# Fitting a minibinder to 6-carboxy-5,6,7,8-tetrahydropterin synthase

This site on bacterial 6-carboxy-5,6,7,8-tetrahydropterin synthase mixes aromatic and aliphatic side chains with acids and amides, spread over helices, a short strand and loops. A binder must cover the nonpolar patches without stranding polar groups, which give up water on burial and need new partners.

Target sequence: MDSVAMMQDHRPVRIVHRDVYRSTKTYDFTEGLSCCFRQWRATHSHCSLVHGYALSFKFVFATHELDERNWCFDFGGMKEIKTWLKHMFDHTMIVASDDPHLDAFQGLADKGLVDLRIMPAVGCEATARYTFDHVAAWLANQIGERVWLESVEVREHDGNSAIFERRQG

Starting binder, 64 residues: MREYEPFIFKKGDTRYIIQIIIEEDKKGDETINIFLTIYKDGKVEFSIYVYKFKDGKLIKKYKN

Predicted starting complex, target first:
């Protein structure tokens, strides 16, 4: 650590950037992820009545290093996620587990009138968080640690969306 | 509300994701929500189990 150490005293400090590549995948309203729900605690709003939207989902994947094809993430594997999204949100009724009328909605499901999904929380923010947790787990099972899920945006219509994000460290 | 890191495991080509979320109301009564997702050959199986407790006793359950 002799002559090299001496040269280092006079070299300009190199700024090291921890660059991030981000790639996005969107399943917009044309995918038909149409579900209905109510936010029963919103007693001063029409949102406490059952209503529905064709939901859009935007996923942001991130990495510090592209793969050998110069991709952040290979979206070809996301067919499973699309299938999962359809299972949750395609012609389903989403009802809070603490909804005081949960048994009434279960009665509709028992008669084959709704395809019920009971969730601990209902709304765009809750949907964004739940979807994030699921897809992040799915991703960890697929690709190790090079790629992470940074955010999920759930959009009800052109005017409203909610984003859940978890940044790498 | 208590959330746990999803349990992820594999058996052959089949992948499992289990998420557990425990809710607690003002009286301390719990609801346990279990989400099971199974991925195999591009297909998905999905189940939701909900167990409601009152005074430490299971009083209601739902599956969908």
């Amino acid at each position: 650590m002799d002559s090299v150490a001496m040269m280092q005293d006079h070299r300009p400090v190199r700024i090291v950037h921890r660059d991030v590549y981000r790639s996005t995948k969107t399943y917009d309203f044309t995918e038909g992820l149409s579900c209905c729900f109510r936010q029963w605690r919103a007693t001063h709003s029409h949102c406490s009545l059952v209503h529905g939207y064709a939901l859009s989902f935007k996923f942001v994947f991130a990495t510090h290093e592209l793969d050998e094809r110069n991709w952040c993430f290979d979206f070809g594997g996301m067919k499973e996620i699309k299938t999962w999204l359809k299972h949750m949100f395609d012609h389903t009724m989403i009802v809070a587990s603490d909804d005081p009328h949960l048994d009434a909605f279960q009665g509709l499901a028992d008669k084959g009138l709704v395809d019920l999904r009971i969730m601990p929380a209902v709304g765009c923010e809750a949907t964004a968080r739940y979807t994030f947790d699921h897809v992040a787990a799915w991703l960890a099972n697929q690709i190790g640690e090079r790629v992470w899920l940074e955010s999920v945006e759930v959009r009800e219509h052109d005017g409203n969306s909610a984003i859940f994000e978890r940044r790498q460290g | 509300m208590r959330e746990y890191e999803p349990f992820i495991f594999k058996k052959g080509d089949t992948r499992y994701i289990i998420q557990i979320i425990i809710e607690e109301d003002k009286k301390g009564d719990e609801t346990i929500n279990i989400f099971l997702t199974i991925y195999k050959d591009g297909k998905v199986e999905f189940s939701i189990y909900v167990y409601k407790f009152k005074d430490g006793k299971l009083i209601k359950k739902y599956k969908n």

All structures here are modelled, and each effect reflects a computed assessment of the interface rather than an experiment. Every step makes substitutions in the parent, the best binder so far.

## Step 1: Glu3 to Tyr, Gln19 to His, Thr37 to Val

Binder Glu3 forms a salt bridge with target Arg129 but lies near the like-charged Asp133. Gln19 rests on target Tyr130, and Thr37 on His134.

The trio is predicted to improve binding and becomes the parent. Tyr3 packs against Arg129, His19 meets Asp133 and hydrogen-bonds to His134, and Val37 adds target Trp84. Relieved repulsion and the new bond may both help, though neither is isolated.

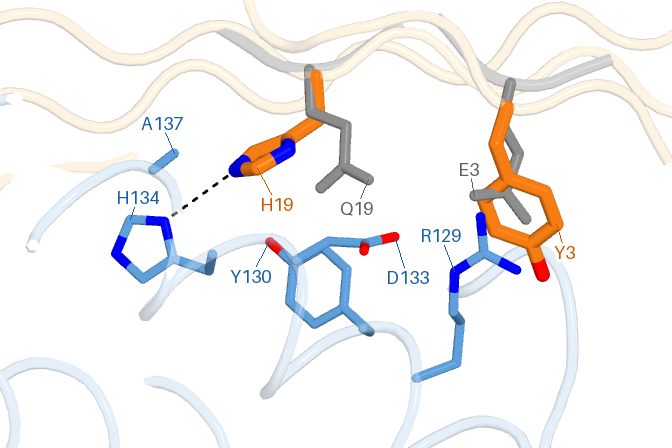
Gln19 to His and Glu3 to Tyr near target Arg129, Asp133 and His134, with old side chains gray, new ones orange and target residues blue. Each close-up shows one of several predicted models, with close polar atoms joined by dashes; only those that persist from model to model count as bonds in the text.

## Step 2: Phe46 to Tyr

Binder Phe46 lies against target His87 and Met88. Tyrosine ranks worse and is dropped. It keeps both contacts, so the cost may come from sheltering a hydroxyl that finds no partner.

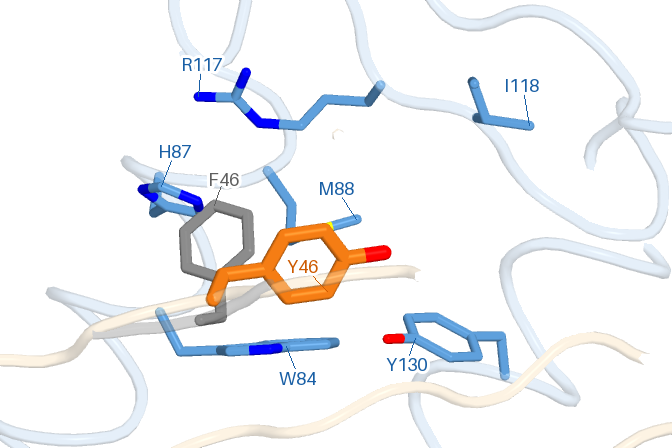
Phe46 to Tyr beside target Trp84, His87 and Met88.

## Step 3: Pro6 to Met, Lys52 to Arg

Binder Pro6 touches target Ala137, while Lys52 hydrogen-bonds to the Ser97 backbone.

The result is a predicted loss. Met6 retains Ala137, and Arg52 leans on Ser97 and Asp98 without the bond. Binder Met1 and Tyr3 also lose contacts, perhaps because proline was steadying their loop.

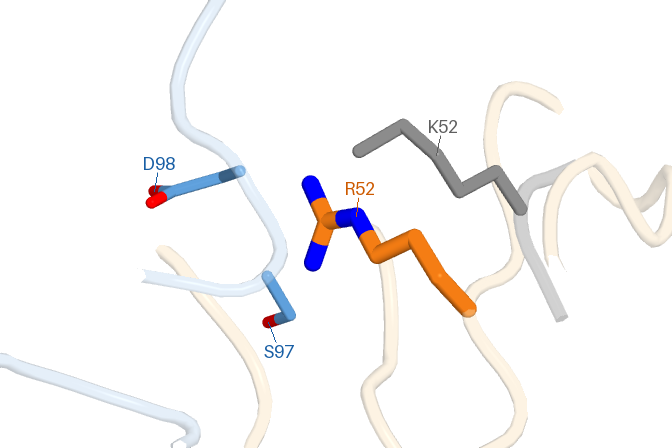
Lys52 to Arg by target Ser97 and Asp98.

## Step 4: Arg15 to Met, Glu23 to Leu

Binder Arg15 pairs with target Glu80, touches Asn141 and hydrogen-bonds to Gln142. Glu23 bonds to target Ser97 and contacts Pro120, close to the acidic Asp98.

This variant is a far poorer predicted binder. Met15 packs on Trp138 and Asn141, and Leu23 on Asp98 and Pro120. Nonpolar contact apparently cannot repay the lost salt bridge and hydrogen bonds.

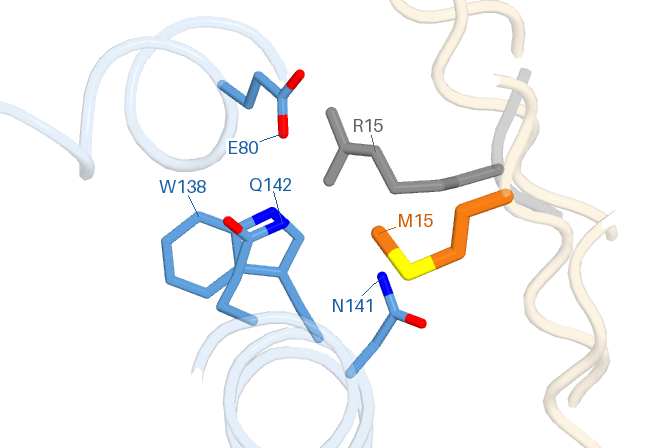
Arg15 to Met among target Glu80, Trp138, Asn141 and Gln142.

## Step 5: Glu23 to Asp

Binder Glu23, bonded to target Ser97 and touching Pro120, now changes alone. Predicted binding is essentially unchanged, and the parent stays.

The shorter acid loses both contacts and remains near Asp98, while binder Asn33 picks up a bond to Ser97. This tolerance points tentatively to Arg15 as the greater loss in step 4.

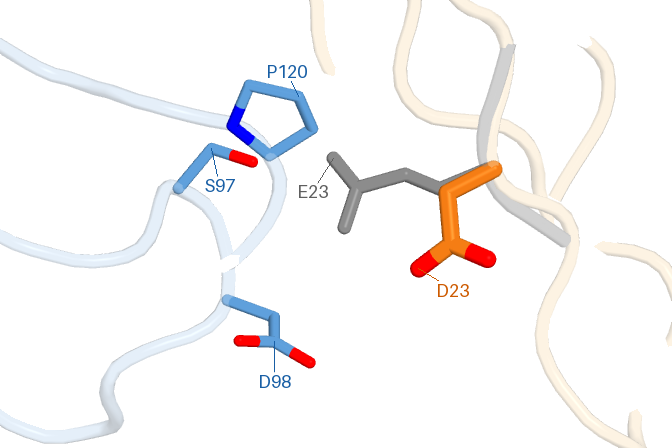
Glu23 to Asp near target Ser97, Asp98 and Pro120.

## Step 6: Ile17 to Val

Binder Ile17 nestles against His134, Ala137 and Trp138 on a target helix. Removing one carbon is predicted to impair binding severely.

Val17 makes no lasting contact, and neighbouring binder His19 loses hold of His134. Isoleucine's extra reach seems to seat this part of the sheet.

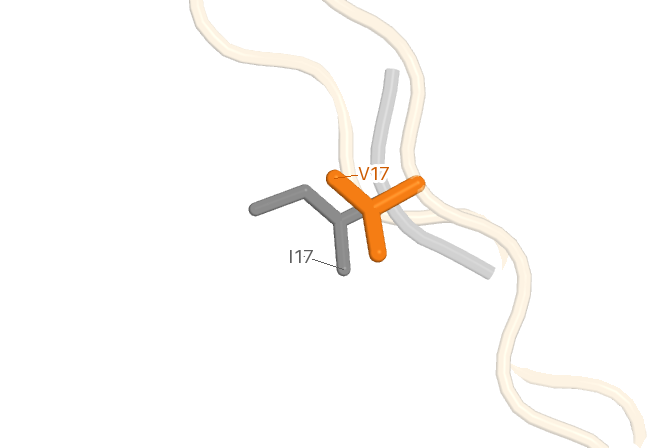
Ile17 to Val, with the old binder laid onto the new pose and no target residue near enough to draw.

## Step 7: Val44 to Lys, Asn64 to Arg

Binder Val44 contacts target Thr83 and Trp84, and Asn64 hydrogen-bonds to the Leu116 backbone.

The pair ranks far worse, and no reliable bound arrangement emerges. Long cations may suit these positions badly, but there are no trustworthy contacts to show which is responsible.

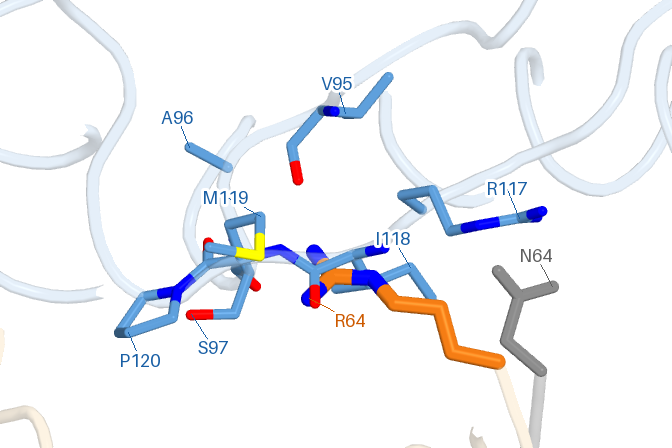
Asn64 to Arg, laid onto the earlier design's pose, near target Arg117, Ile118 and Met119.

## Step 8: Val44 to Ile

Binder Val44, on target Thr83 and Trp84, gains a carbon. The ranking is about level, so valine stays. Isoleucine touches the same residues, suggesting spare room but little to gain by filling it.

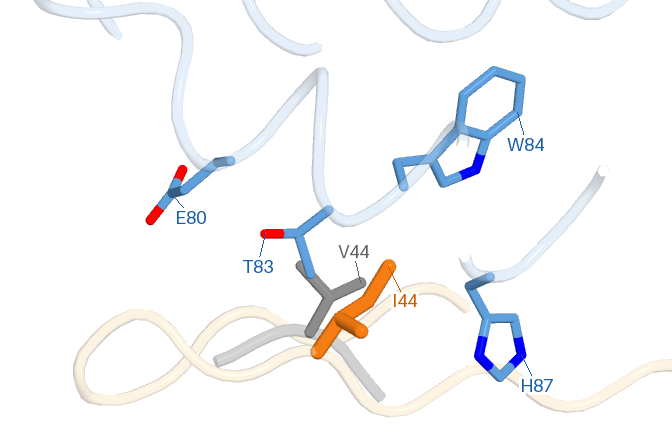
Val44 to Ile beside target Thr83, Trp84 and His87.

## Step 9: Tyr3 to Phe, Tyr62 to Phe

Binder Tyr3 rests on target Arg129. Tyr62 packs against target Leu102, Gln106 and Ile118 and hydrogen-bonds to Asp103.

Removing both hydroxyls brings a large predicted loss and leaves the binder's placement uncertain. The Asp103 bond, which phenylalanine cannot make, is a plausible factor.

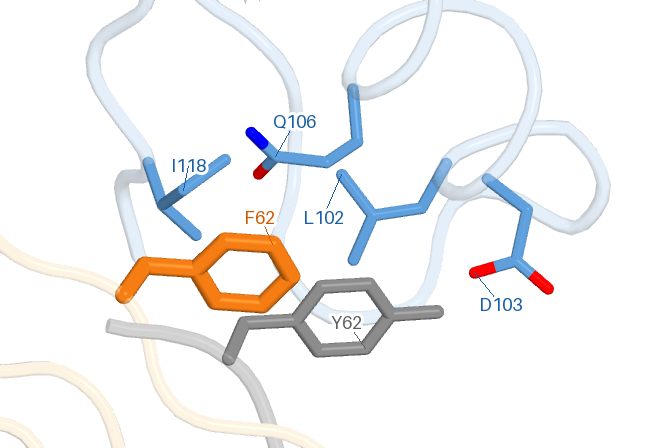
Tyr62 to Phe amid target Leu102, Asp103, Gln106 and Ile118.

## Step 10: Tyr3 to Lys, Tyr62 to Ile

The same binder tyrosines change, one on target Arg129 and the other bonded to Asp103.

The variant underperforms badly in silico, again without a dependable pose. Lys3 could repel Arg129, and Ile62 has neither ring nor hydroxyl, but their effects cannot be separated.

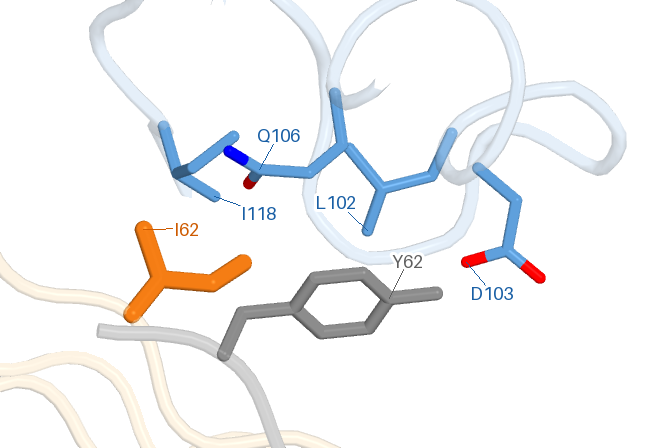
Tyr62 to Ile with target Leu102, Asp103, Gln106 and Ile118.

## Step 11: Tyr62 to Leu

Binder Tyr62, spanning target Leu102, Asp103, Gln106 and Ile118, is replaced alone. Leucine ranks far worse.

It retains only Leu102, and binder Ile48 and Val50 lose contact with the target strand. Hydrophobicity alone appears insufficient where tyrosine offers both a broad face and a hydrogen bond.

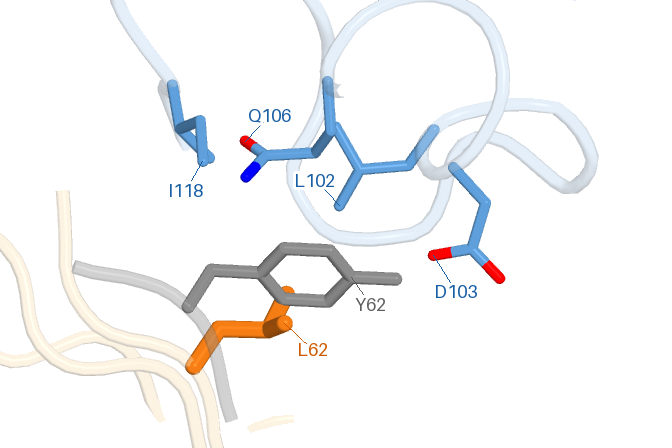
Tyr62 to Leu near target Leu102, Asp103, Gln106 and Ile118.

## Step 12: Phe35 to Ala, Val37 to Thr

Binder Phe35 covers target Met119, Pro120 and Tyr130. Val37, here returning to its starting identity, touches target Trp84 and His134.

The pair outperforms the parent in silico and replaces it. Ala35 only grazes Tyr130, Thr37 keeps just His134, and binder His19 loses its bond to His134. These thinner contacts do not explain the result, although removing a bulky ring might ease crowding.

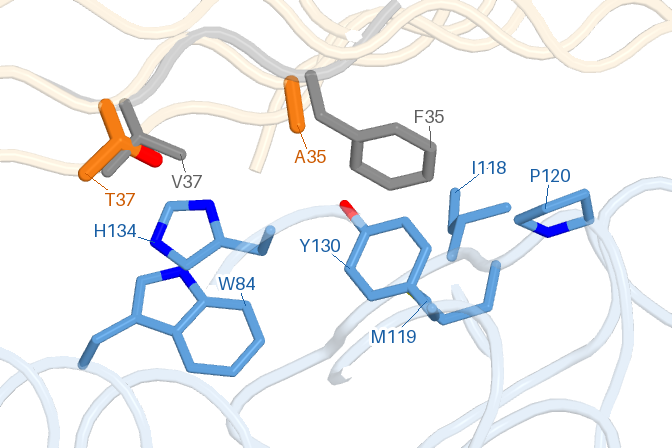
Phe35 to Ala and Val37 to Thr near target Trp84, Met119, Pro120, Tyr130 and His134.

## Step 13: Lys10 to Met, Tyr39 to Trp

Binder Lys10 hydrogen-bonds to the backbone of target Asn141. Tyr39 packs on target Glu80, His134 and Trp138, bonding to His134.

Together the substitutions are predicted to impair binding. Met10 finds no stable partner, and Trp39 meets Glu80 and Thr83 instead of His134 and Trp138. Both release the same helix, which probably explains the cost.

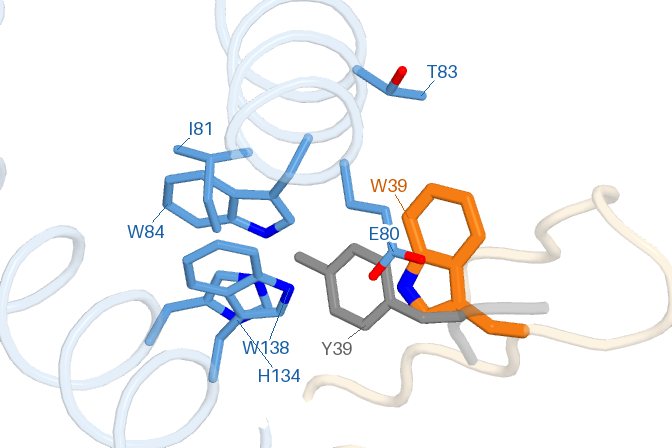
Tyr39 to Trp among target Glu80, Thr83, His134 and Trp138.

## Step 14: Ile17 to Phe, Ile21 to Asn, Tyr62 to Phe

Binder Ile17 contacts target His134, Ala137 and Trp138, Ile21 covers Pro120 and Tyr130, and Tyr62 bonds to Asp103.

The combination is a poorer predicted binder. Phe17 adds Asn141, but Asn21 lets go of Tyr130, and Phe62 loses Ile118 and the Asp103 bond. Those losses may outweigh any benefit from a larger residue 17.

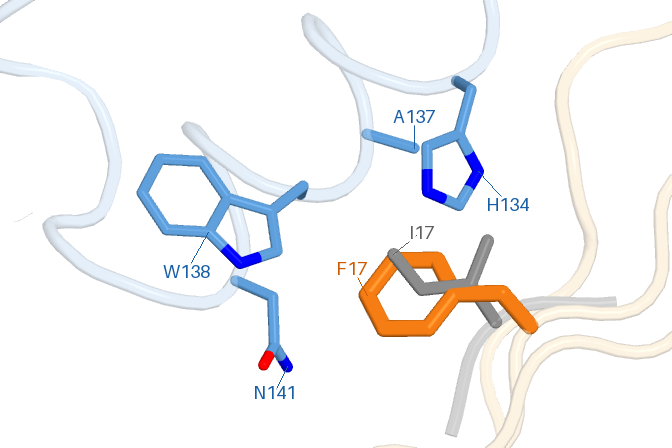
Ile17 to Phe against target His134, Ala137, Trp138 and Asn141.

## Step 15: Asn33 to Thr, Tyr62 to Phe

Binder Asn33 touches target Pro120, and Tyr62 donates its hydrogen bond to Asp103.

A large predicted loss follows. Thr33 merely brushes target Ser97, while Phe62 keeps tyrosine's packing partners without the bond. The hydroxyl is again implicated, though Thr33 may share responsibility.

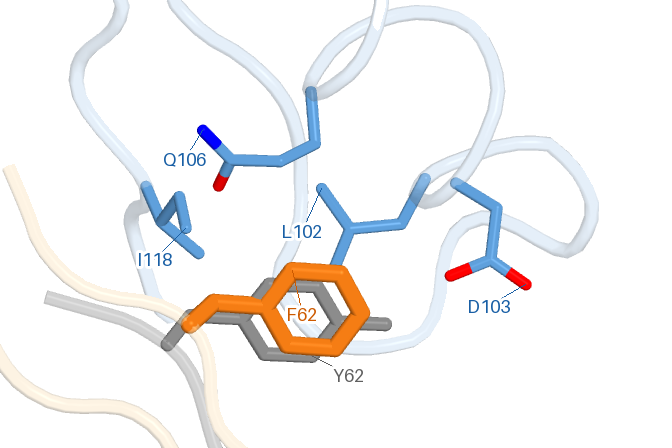
Tyr62 to Phe beside target Leu102, Asp103, Gln106 and Ile118.

## Step 16: Ile8 to Thr, Val50 to Asn, Lys52 to His

Binder Ile8 lies on target Ala137 and Asn141, Val50 on Ile118, and Lys52 bonds to the Ser97 backbone.

This set ranks far worse and yields no credible pose. Disturbing separate parts of the interface at once may be too much, but no single cause is identifiable.

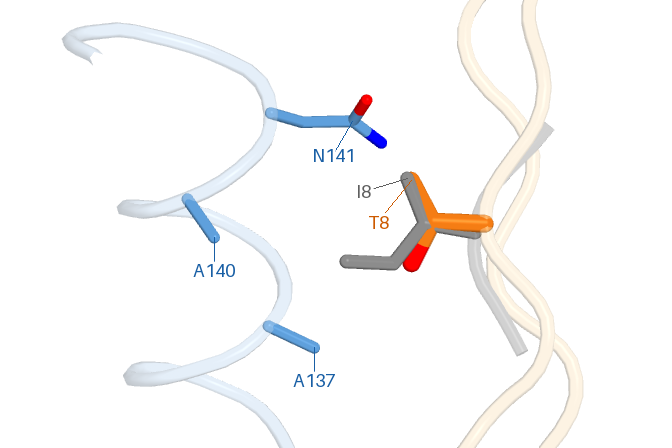
Ile8 to Thr, laid onto the earlier design's pose, near target Ala137, Ala140 and Asn141.

## Step 17: Ile8 to Gln

Binder Ile8, touching target Ala137 and Asn141, changes alone. Glutamine gives a predicted gain and is kept.

Gln8 contacts only Asn141. Elsewhere, binder His19 regains its bond to target His134, while Lys10, Arg15 and Glu23 lose hydrogen bonds. An amide may suit this polar spot, or allow the sheet to settle differently.

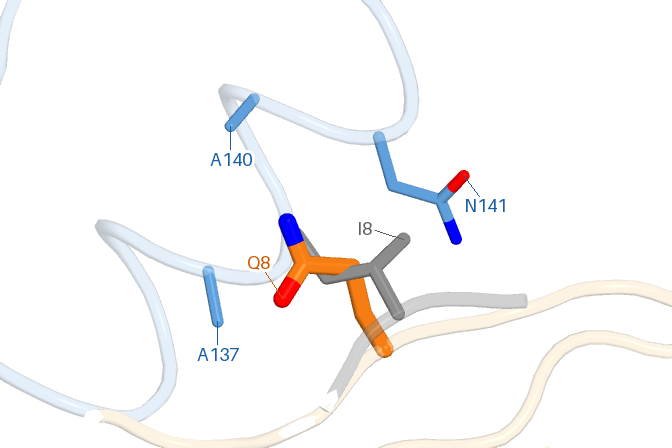
Ile8 to Gln near target Ala137, Ala140 and Asn141.

## What the target asks of a binder

The design from step 17 is the best overall, a far better predicted binder than the start, with a confidently modelled interface. It carries Glu3 to Tyr, Ile8 to Gln, Gln19 to His and Phe35 to Ala.

Final binder: MRYYEPFQFKKGDTRYIIHIIIEEDKKGDETINIALTIYKDGKVEFSIYVYKFKDGKLIKKYKN

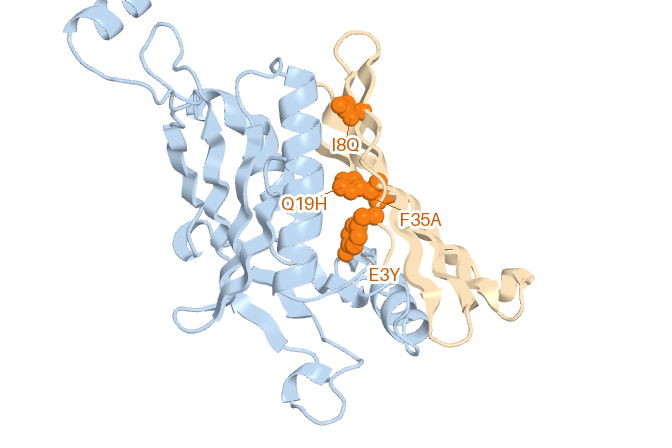
The final complex, with the target pale blue, the binder pale orange and side chains that differ from the start as orange spheres.

The predictions most clearly favor three binder residues: Ile17, reaching target His134, Ala137 and Trp138; Tyr62, packing on target Leu102 and bonding to Asp103; and Phe46, without a hydroxyl, against target Met88. Combined substitutions give weaker support to Arg15 opposite target Glu80, and to Tyr39 and His19 as hydrogen-bond partners for target His134.

They also favor glutamine at binder position 8 and, within the combinations tried, tyrosine at 3 and alanine at 35. Position 23 accepts either acid, and 44 either valine or isoleucine.

The changes to avoid, by these predictions, are shortening residue 17, replacing Tyr62 with a purely nonpolar side chain, and adding long cations at 44 and 64 together. Extra hydrophobic contact is generally a poor trade for a well-placed polar partner.